Q: How does an antibody hold a surface that mixes acidic side chains, broad aromatic rings and the tail of a chain? That is the problem posed by this site on a DUF4253 domain-containing protein.
The target: MPADVLRMWVYEVSDHFDDHAAAMRRLMPQLARAMADGSLDGIGWGAHGLSRVNWRSWPAEQAAAVEAFVHAWWQDQLTAPEPPYPMEDVFETCASVARTVTPFLDGWVPGPVADGHLAHCVDDWLYDLLSDSDPFRWWYDDSRDAGVARLRTWLTQQAAPRLRACGQPDLAIRAELLALPYDERWAHPYWATASATN
The starting antibody Fv: VH: EVQLQESGPSLVKPSQTLSLTCSVTGDSITNGVWNWIRKFPGNKLEYMGYIKSSGYTDYSPSLKSRISITRDTSKNQHYLQLNSVTSEDTATYYCASASRSDYFIFLYWGQGTTLTVSS VL: DIVMTQSHKFMSTSVGHRVSITCKASQDVKVLLAWYQQKPGQSPKLLIYWTTNRFTGVPDRFTGSGSGTDFTLTISNVQSEDLADYFCQQSAGSPPTFGGGTKLEIK

The predicted pose of the binder on its target:
């Protein structure tokens, strides 16, 4: 199936919940292959389609395959120096499909490549989070709020020390500011010495 | 240094759609945040909306029903579309760049293009 | 929307003098305040962001100060090329909004 037809099925069929779920189940092997080899144009499209179905209610073998793919794909992309998709998009895809951030954050083990991806994703997330806004674009269901809350905690407690240790003290300080109430974040002396061009 | 240049028609009739192009050199539009701002006769600046490197868009609430911002990364261009224009949309239109550090610090501006809505 | 007010639409000064341009926000905008310069026939240029930080290439005679709702752009040792409109802009609320501008004239 050509990638543009696969994309149409993922996005354009979403208006019919029962038909959409059946289509996604039949297309899942092709979607997984396209995501893994980077041939799917625009990764958020896959997250939009698959995250809107209750795939955990599928036959046990198929549900297990979705679970295994999402975790294996995340680990593969974390070790890729130049992944085919932006890592923040890969993260949101995994998190929205799994309806949790926890296993992907827990599995983000230190390493030169993985730390580079961490700095990139944190840089993409921080302005929205510091503004008390949501950094996610395709996570539509109500598990999103719990995911954002967990991410905020993980950034202040786990990511900030790693960022400082890997030569990213500016990102580390901004991540630490998330632990403060909104008014105290933006009153913090950091902003008088910070650069908007980094 | 990032440089931006707006292009498009200088005159549009009421009820038509305004379409403008922002051409970017010196950086890829897959980096940073790309904004549209307009300046009315009488010197009033109004923020319109942005497109992020990922393709995500957000718009000023007053324009949200009429505005669309899109991009073509192969041409390094982003586009403003404003539907159902009236004489109140007569303005100079600017595109501007920002970084992920703050979407609303407009680091570099295009030269601007003046658009008149007139029958 | 947060209303940004620049109470002086016009100000006059002489080369070598000091001028202060004020901006007042209708609610607390924290540090999230920028200043732009627009010379005649040109596009706006960023001067100051996050209240006090000068953008790359901006002379040190431009300084920003203030907090909360009251902000000031100070131009010391004014030069003839400082003839421009000056706009403040907040980004604490959505949408970001601009002041009405202050035109600086050089006698």
């Amino acid at each position: 199936m050509p990638a543009d037809v696969l994309r149409m099925w993922v996005y354009e069929v979403s208006d019919h919940f029962d038909d959409h779920a059946a289509a996604m189940r039949r297309l899942m092997p092709q979607l997984a292959r396209a995501m893994a080899d980077g041939s799917l144009d625009g990764i958020g499209w896959g997250a939009h389609g698959l995250s809107r179905v209750n795939w955990r209610s599928w036959p046990a073998e198929q549900a297990a395959a979705v679970e295994a793919f999402v975790h294996a794909w995340w680990q593969d992309q974390l070790t890729a120096p130049e992944p085919p998709y932006p890592m923040e998009d890969v993260f949101e895809t995994c998190a929205s499909v799994a309806r949790t951030v926890t296993p992907f954050l827990d599995g983000w083990v230190p390493g030169p490549v993985a730390d580079g991806h961490l700095a990139h994703c944190v840089d993409d997330w921080l302005y929205d989070l510091l503004s008390d806004s949501d950094p996610f674009r395709w996570w539509y269901d109500d598990s999103r709020d719990a995911g954002v809350a967990r991410l905020r905690t993980w950034l202040t407690q786990q990511a900030a020390p790693r960022l400082r240790a890997c030569g990213q003290p500016d990102l580390a300080i901004r991540a630490e500011l998330l632990a403060l109430p909104y008014d105290e974040r933006w009153a913090h002396p950091y902003w008088a010495t910070a650069s908007a061009t980094n | 240094e990032v440089q931006l240049q707006e292009s498009g028609p200088s005159l549009v009739k009421p009820s038509q759609t305004l379409s403008l192009t922002c051409s970017v050199t010196g950086d890829s539009i897959t980096n940073g945040v790309w904004n549209w701002i307009r300046k009315f006769p009488g010197n009033k600046l109004e923020y319109m909306g942005y497109i992020k490197s990922s393709g995500y868009t957000d718009y000023s609430p007053s324009l949200k029903s009429r505005i669309s911002i899109t991009r073509d990364t192969s041409k390094n261009q982003h586009y403003l579309q404003l539907n159902s224009v009236t004489s109140e949309d007569t303005a100079t239109y600017y595109c501007a760049s920002a970084s992920r550090s703050d979407y609303f610090i407009f680091l570099y501006w295009g030269q601007g293009t003046t658009l008149t809505v007139s029958s | 929307d947060i209303v940004m007010t620049q109470s002086h639409k016009f100000m006059s000064t002489s080369v070598g003098h000091r001028v202060s341009i004020t901006c007042k926000a209708s609610q607390d905008v924290k540090v999230l305040l920028a200043w732009y310069q627009q010379k005649p026939g040109q596009s706006p240029k960023l001067l100051i962001y996050w209240t006090t930080n000068r953008f790359t290439g901006v002379p040190d005679r431009f300084t920003g100060s203030g907090s909360g709702t009251d902000f000031t752009l100070t131009i010391s040792n004014v030069q003839s090329e400082d003839l421009a409109d000056y706009f403040c802009q907040q980004s604490a609320g959505s949408p970001p909004t601009f002041g009405g501008g202050t035109k600086l004239e050089i006698k």

A: The acids invite charged or hydrogen-bonding partners, the rings offer packing surfaces, and the tail exposes backbone. All structures and binding outcomes here are predictions from modeled complexes, not measurements. H: and L: mark the antibody's heavy and light chains, target residues have no prefix, and numbering runs sequentially along each chain.

Q: The first mutant combines H:S53Y, H:S101I and L:P95N. H:Ser101, in CDR-H3, rests against Ala196, while H:Ser53 in CDR-H2 and L:Pro95 in CDR-L3 have no lasting target contact. What happens?

A: The combination is predicted to be beneficial, and all three carry forward. H:Tyr53 packs against Asp124 and hydrogen-bonds to it, H:Ile101 touches Ala196 and Asn198, and L:Asn95 makes no lasting contact. The longer side chains probably add contact area, though no single substitution can take credit.

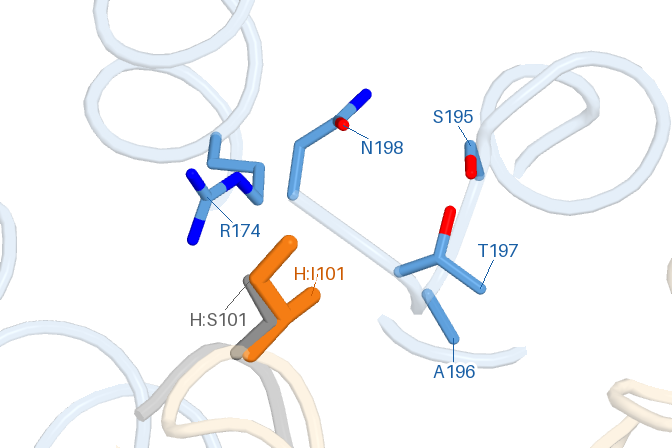
H:S101I near Arg174 and Ser195 through Asn198, with the old side chain gray, the new one orange and target residues blue. Dashes in these pictures mark polar contacts in a single prediction; the text goes by what most predictions agree on, which may be fewer bonds.

Q: What about adding H:K52R and H:F104R? H:Lys52 in CDR-H2 forms a salt bridge with Asp128, and H:Phe104 in CDR-H3 lies against Tyr127.

A: The predicted effect is positive, so both join the best design so far. H:Arg52 keeps the salt bridge, and H:Arg104 hydrogen-bonds to Tyr127. Arginine's positive charge and multiple hydrogen-bond donors plausibly suit this acidic helix, but the two contributions cannot be separated.

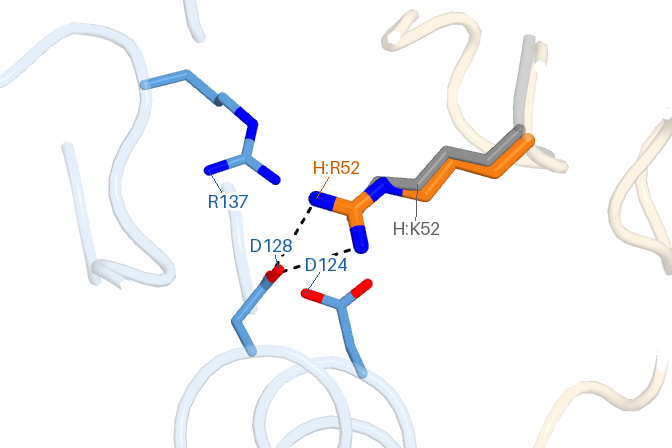
H:K52R with Asp124, Asp128 and Arg137.

Q: H:Tyr103, in CDR-H3, packs against Tyr127. How does H:Y103K fare?

A: It is predicted to weaken binding greatly. H:Lys103 forms a salt bridge with Asp124, but the antibody shifts, breaking the links from H:Arg52 to Asp128, H:Tyr53 to Asp124 and H:Arg100 to Asp123. The ring may help seat the loop in a way that a new charge pair cannot.

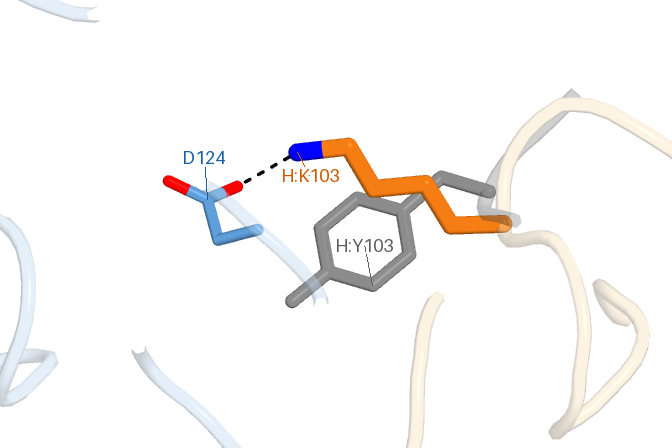
H:Y103K and Asp124, with the old binder laid onto the new pose.

Q: In CDR-L1, L:Lys30 touches Asp183 and Trp186 and forms a salt bridge with the aspartate. What does L:K30H do?

A: This is expected to help, and it is retained. L:His30 hydrogen-bonds to Asp183 and packs against it, Tyr182 and Trp186. A compact polar ring seems to serve both the acid and its aromatic neighbors.

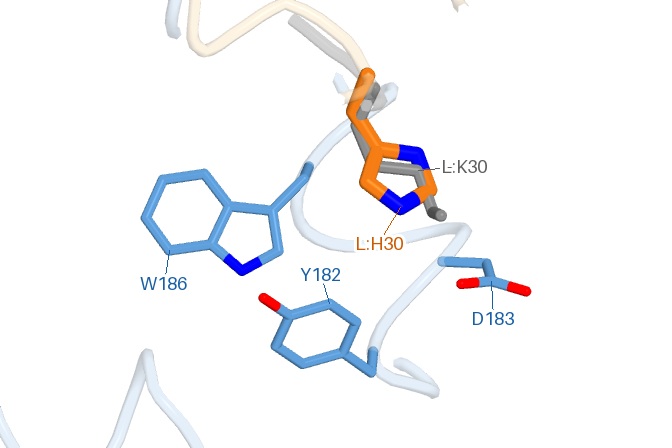
L:K30H with Tyr182, Asp183 and Trp186.

Q: Suppose H:T57S accompanies H:Y103K. H:Thr57 in CDR-H2 has no stable target contact, and H:Tyr103 rests on Tyr127.

A: Against the best design so far, the pair is predicted to be strongly deleterious. No reliable binding arrangement emerges, so new contacts cannot be described. The lysine substitution, unfavorable alone, may suffice to explain this.

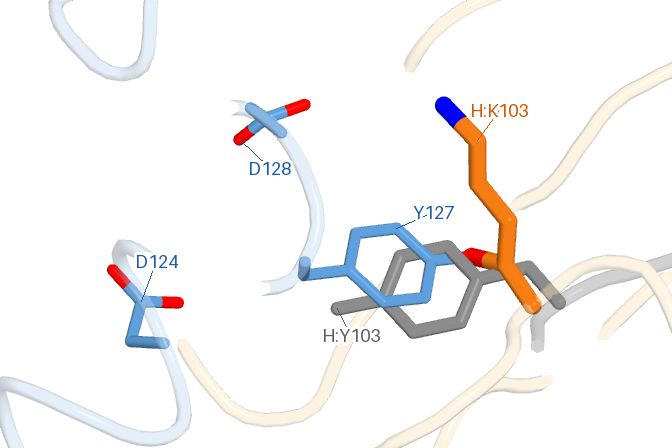
H:Y103K with Asp124, Tyr127 and Asp128.

Q: Framework residue L:Tyr49 packs against Ser195 and Ala196 and hydrogen-bonds to the Ala196 backbone. What is the prediction for L:Y49R?

A: It is expected to hurt badly, and the antibody's placement becomes uncertain. A flexible arginine probably cannot replace the flat support that tyrosine gives the target's tail.

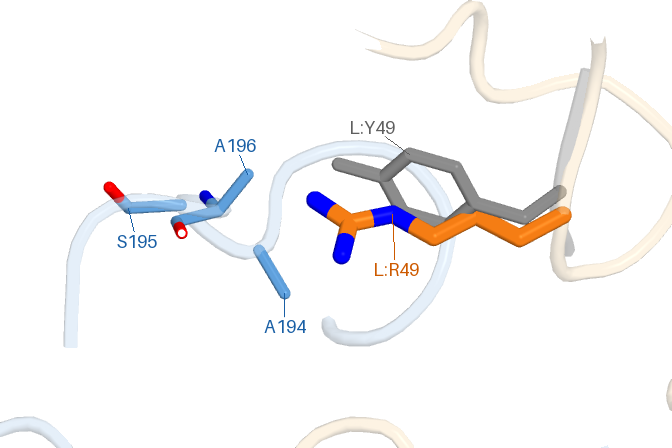
L:Y49R with Ala194, Ser195 and Ala196.

Q: Take H:G55E, H:Y56F and H:Y103K together. In CDR-H2, H:Gly55 makes no lasting contact and H:Tyr56 leans on Arg137; H:Tyr103 meets Tyr127.

A: The predicted effect is strongly negative. H:Glu55 makes a backbone hydrogen bond to Arg137, H:Phe56 still packs there, and H:Lys103 touches Tyr127. Yet the pose moves, with H:Tyr53 leaving Asp124 and H:Arg104 losing its bond to Tyr127. Removing the H:Tyr103 ring is again a likely contributor.

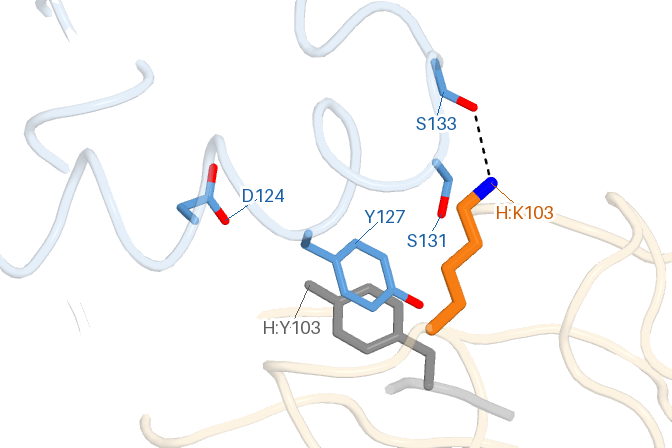
H:Y103K with Asp124, Tyr127, Ser131 and Ser133.

Q: And H:R52N with L:H30F? H:Arg52 pairs with Asp128, while L:His30 bonds to Asp183 and touches Tyr182 and Trp186.

A: Predicted binding weakens sharply, with no dependable model of the complex. Asparagine lacks the charge for a salt bridge, and phenylalanine cannot hydrogen-bond to an aspartate. Either loss could be responsible.

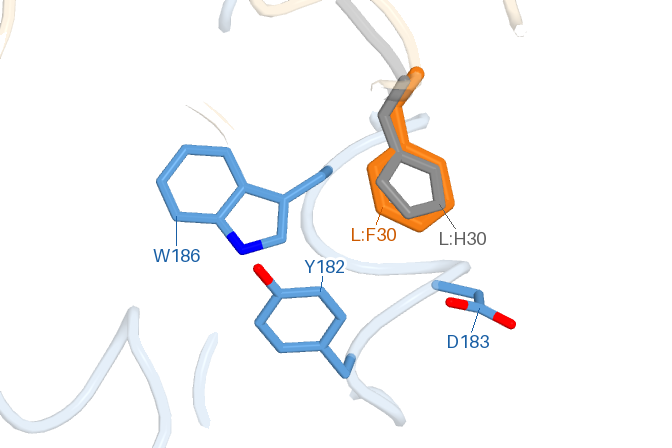
L:H30F laid onto the earlier design's pose, with Tyr182, Asp183 and Trp186.

Q: Another mutant carries H:G55E, H:F106L and L:Y49R. Neither H:Gly55 nor CDR-H3's H:Phe106 steadily touches the target, and L:Tyr49 supports Ser195 and Ala196. What follows?

A: The set is predicted to be deleterious. H:Glu55 only grazes Arg137, H:Leu106 has no steady contact, and L:Arg49 bonds to the Asn198 backbone. H:Ser99 loses Ala196 and H:Leu107 loses Thr197, suggesting a poorer grip on the tail.

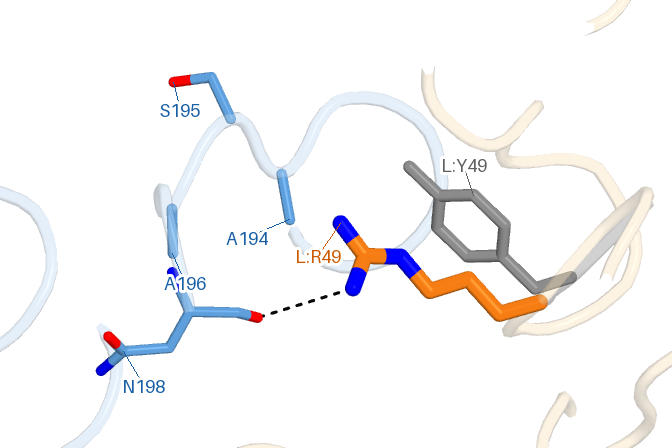
L:Y49R with Ala194, Ser195, Ala196 and Asn198.

Q: L:Val31 in CDR-L1 packs against Trp186 and Trp191, and L:Ala92 in CDR-L3 just brushes Tyr182. What comes of L:V31G plus L:A92W?

A: Together they are expected to hurt severely, leaving the pose unresolved. Glycine removes the side chain that meets both tryptophans, and the new tryptophan might crowd Tyr182. Neither explanation is tested alone.

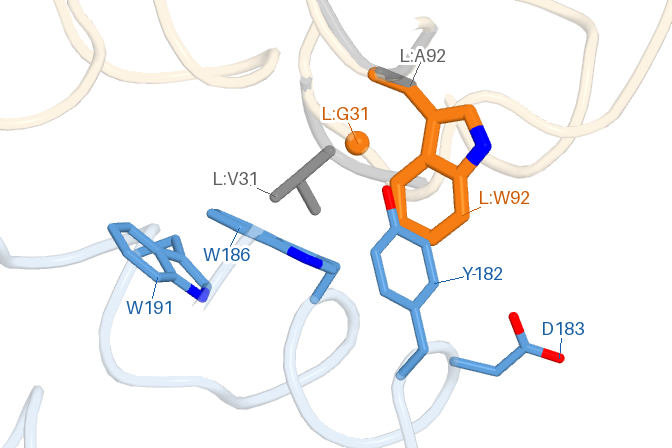
L:A92W and L:V31G laid onto the earlier design's pose, with Tyr182, Asp183, Trp186 and Trp191.

Q: Consider H:I101F, L:Y49F and L:N53M. H:Ile101 now touches Arg174, Ala196 and Asn198. L:Tyr49 bonds to the backbone of Ala196, and L:Asn53 in CDR-L2 to that of Trp191 and Ala194.

A: A large negative effect is predicted, and no trustworthy pose results. Both light-chain substitutions remove groups that hydrogen-bond to target backbone, while phenylalanine may fit poorly in isoleucine's place. Their shares are unknown.

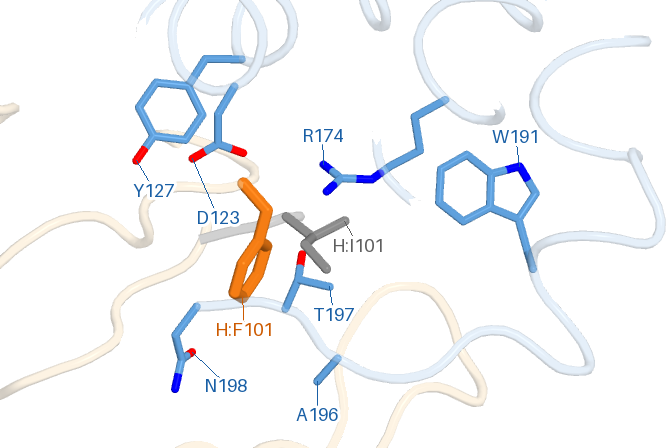
H:I101F with Asp123, Tyr127, Arg174, Trp191 and Ala196 through Asn198.

Q: What if H:G55E and L:Y49R come with L:V31I? H:Gly55 lacks a steady partner, L:Tyr49 holds Ser195 and Ala196, and L:Val31 meets Trp186 and Trp191.

A: This mutant is predicted to weaken binding. H:Glu55 finds no partner, L:Ile31 keeps both tryptophan contacts, and L:Arg49 bonds to the backbone of Ser195, Ala196 and Asn198. The pose shifts, and H:Ser99 and H:Ile101 let go of Ala196, which may outweigh the added bonds.

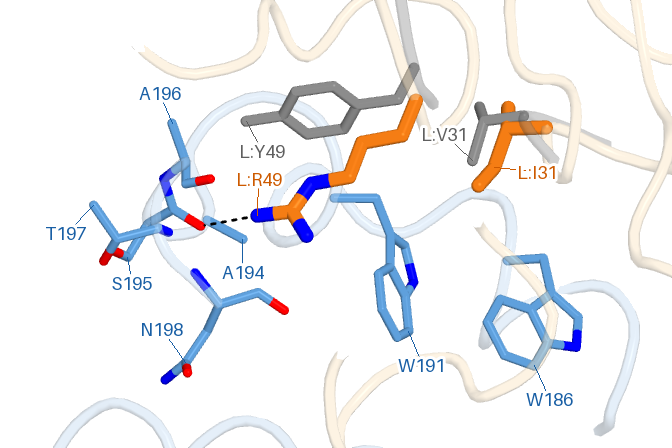
L:Y49R and L:V31I with Trp186, Trp191 and Ala194 through Asn198.

Q: How about just H:G55E and L:Y49R, replacing that same unengaged glycine and the tyrosine against Ser195 and Ala196?

A: The pair is predicted to be highly deleterious. H:Glu55 has no lasting contact, and L:Arg49 touches Ala196 and bonds to its backbone and that of Ser195. H:Ser99 trades Ala196 for Asn198, and H:Arg100 loses its salt bridge with Asp123. Arginine again seems to disturb how the tail is held, though the contacts do not clearly explain why the related triple mutants suffer less.

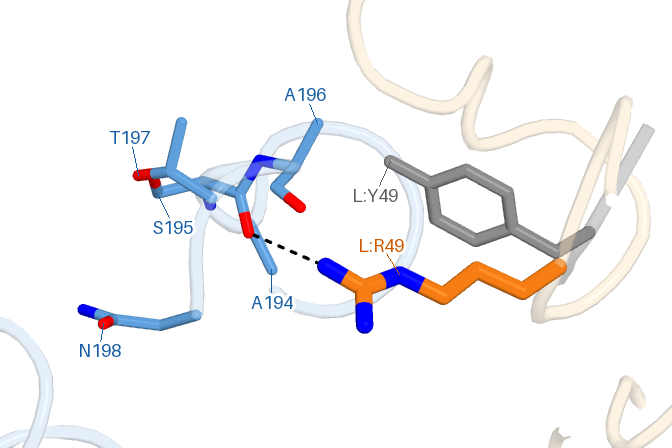
L:Y49R with Ala194 through Asn198.

Q: What does H:G55E do alone, given that H:Gly55 has no regular contact with the target?

A: It is expected to hurt. The glutamate makes no steady contact either, and H:Arg52 even gains a salt bridge with Asp124, so contacts do not explain the result. The loop may need glycine's flexibility, or extra negative charge may be unwelcome near an acidic surface.

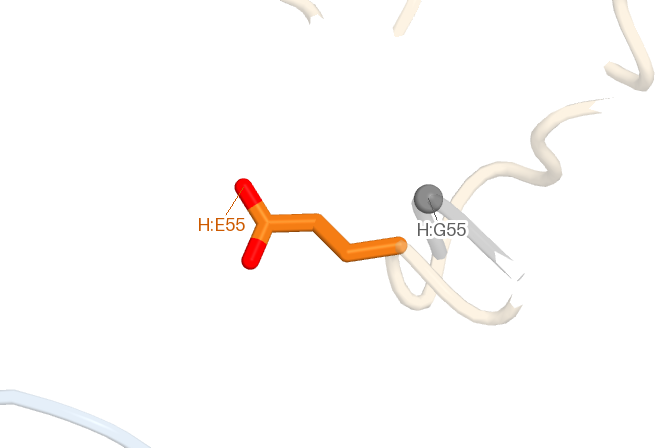
H:G55E, with no target residue close enough to be drawn.

Q: And H:I101Y, where the isoleucine sits against Arg174, Ala196 and Asn198?

A: The predicted effect is large and negative. H:Tyr101 touches the same three residues, so the contacts offer no explanation. Since the phenylalanine-containing mutant also fares poorly, a branched aliphatic shape may fit here better than a ring.

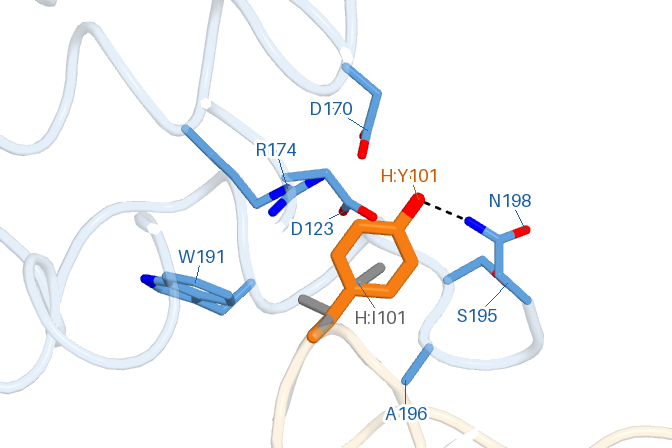
H:I101Y with Asp123, Asp170, Arg174, Trp191, Ser195, Ala196 and Asn198.

Q: H:Arg52 pairs with Asp128, and H:Tyr103 packs against Tyr127. How do H:R52A and H:Y103F fare together?

A: They are predicted to weaken binding substantially, and the complex cannot be modeled with confidence. Alanine cannot form the salt bridge, a plausible cause. Phenylalanine keeps the ring, but this pairing cannot show whether the tyrosine hydroxyl matters.

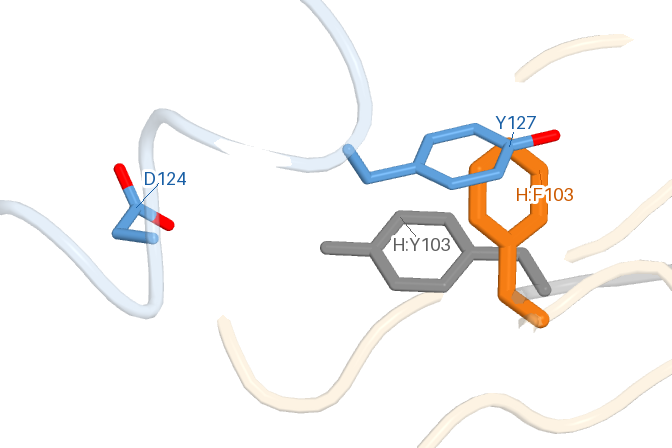
H:Y103F laid onto the earlier design's pose, with Asp124 and Tyr127.

Q: Which design is best overall?

A: The one carrying H:K52R, H:S53Y, H:S101I, H:F104R, L:K30H and L:P95N. It is predicted to bind far better than the start, with a confidently modeled interface.
Its sequence: VH: EVQLQESGPSLVKPSQTLSLTCSVTGDSITNGVWNWIRKFPGNKLEYMGYIRYSGYTDYSPSLKSRISITRDTSKNQHYLQLNSVTSEDTATYYCASASRIDYRIFLYWGQGTTLTVSS VL: DIVMTQSHKFMSTSVGHRVSITCKASQDVHVLLAWYQQKPGQSPKLLIYWTTNRFTGVPDRFTGSGSGTDFTLTISNVQSEDLADYFCQQSAGSNPTFGGGTKLEIK

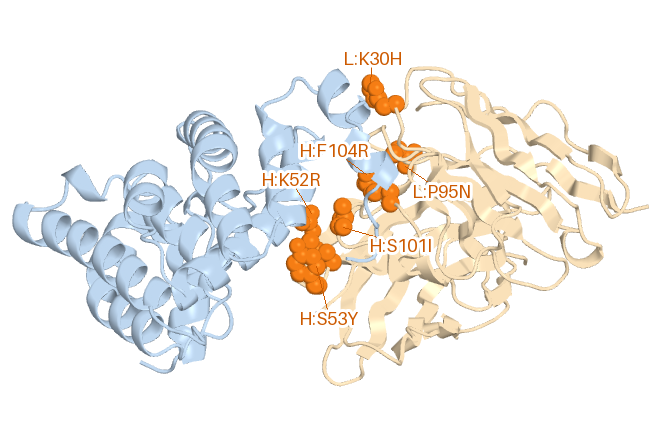
The whole final complex, with the target pale blue, the binder pale orange and side chains that differ from the start as orange spheres.

Q: What does this target want from a binder?

A: Along the acidic helix, the predictions favor positive or hydrogen-bonding partners: H:Arg100 for Asp123, H:Tyr53 for Asp124 and H:Arg52 for Asp128, with the H:Tyr103 ring and H:Arg104 meeting Tyr127. Around Asp183 and the tryptophans, they favor a polar ring at L:His30 and nonpolar packing from L:Val31, L:Leu32 and L:Trp50. The tail is held by branched H:Ile101 and by backbone hydrogen bonds from H:Ser99, L:Tyr49 and L:Asn53.

Single substitutions give the clearest evidence, supporting L:K30H and arguing against H:Y103K, L:Y49R, H:I101Y and H:G55E. Combinations also suggest keeping the charge of H:Arg52 and a side chain at L:Val31. Above all, the predictions discourage trading an interface tyrosine for a charged residue merely because the target is acidic.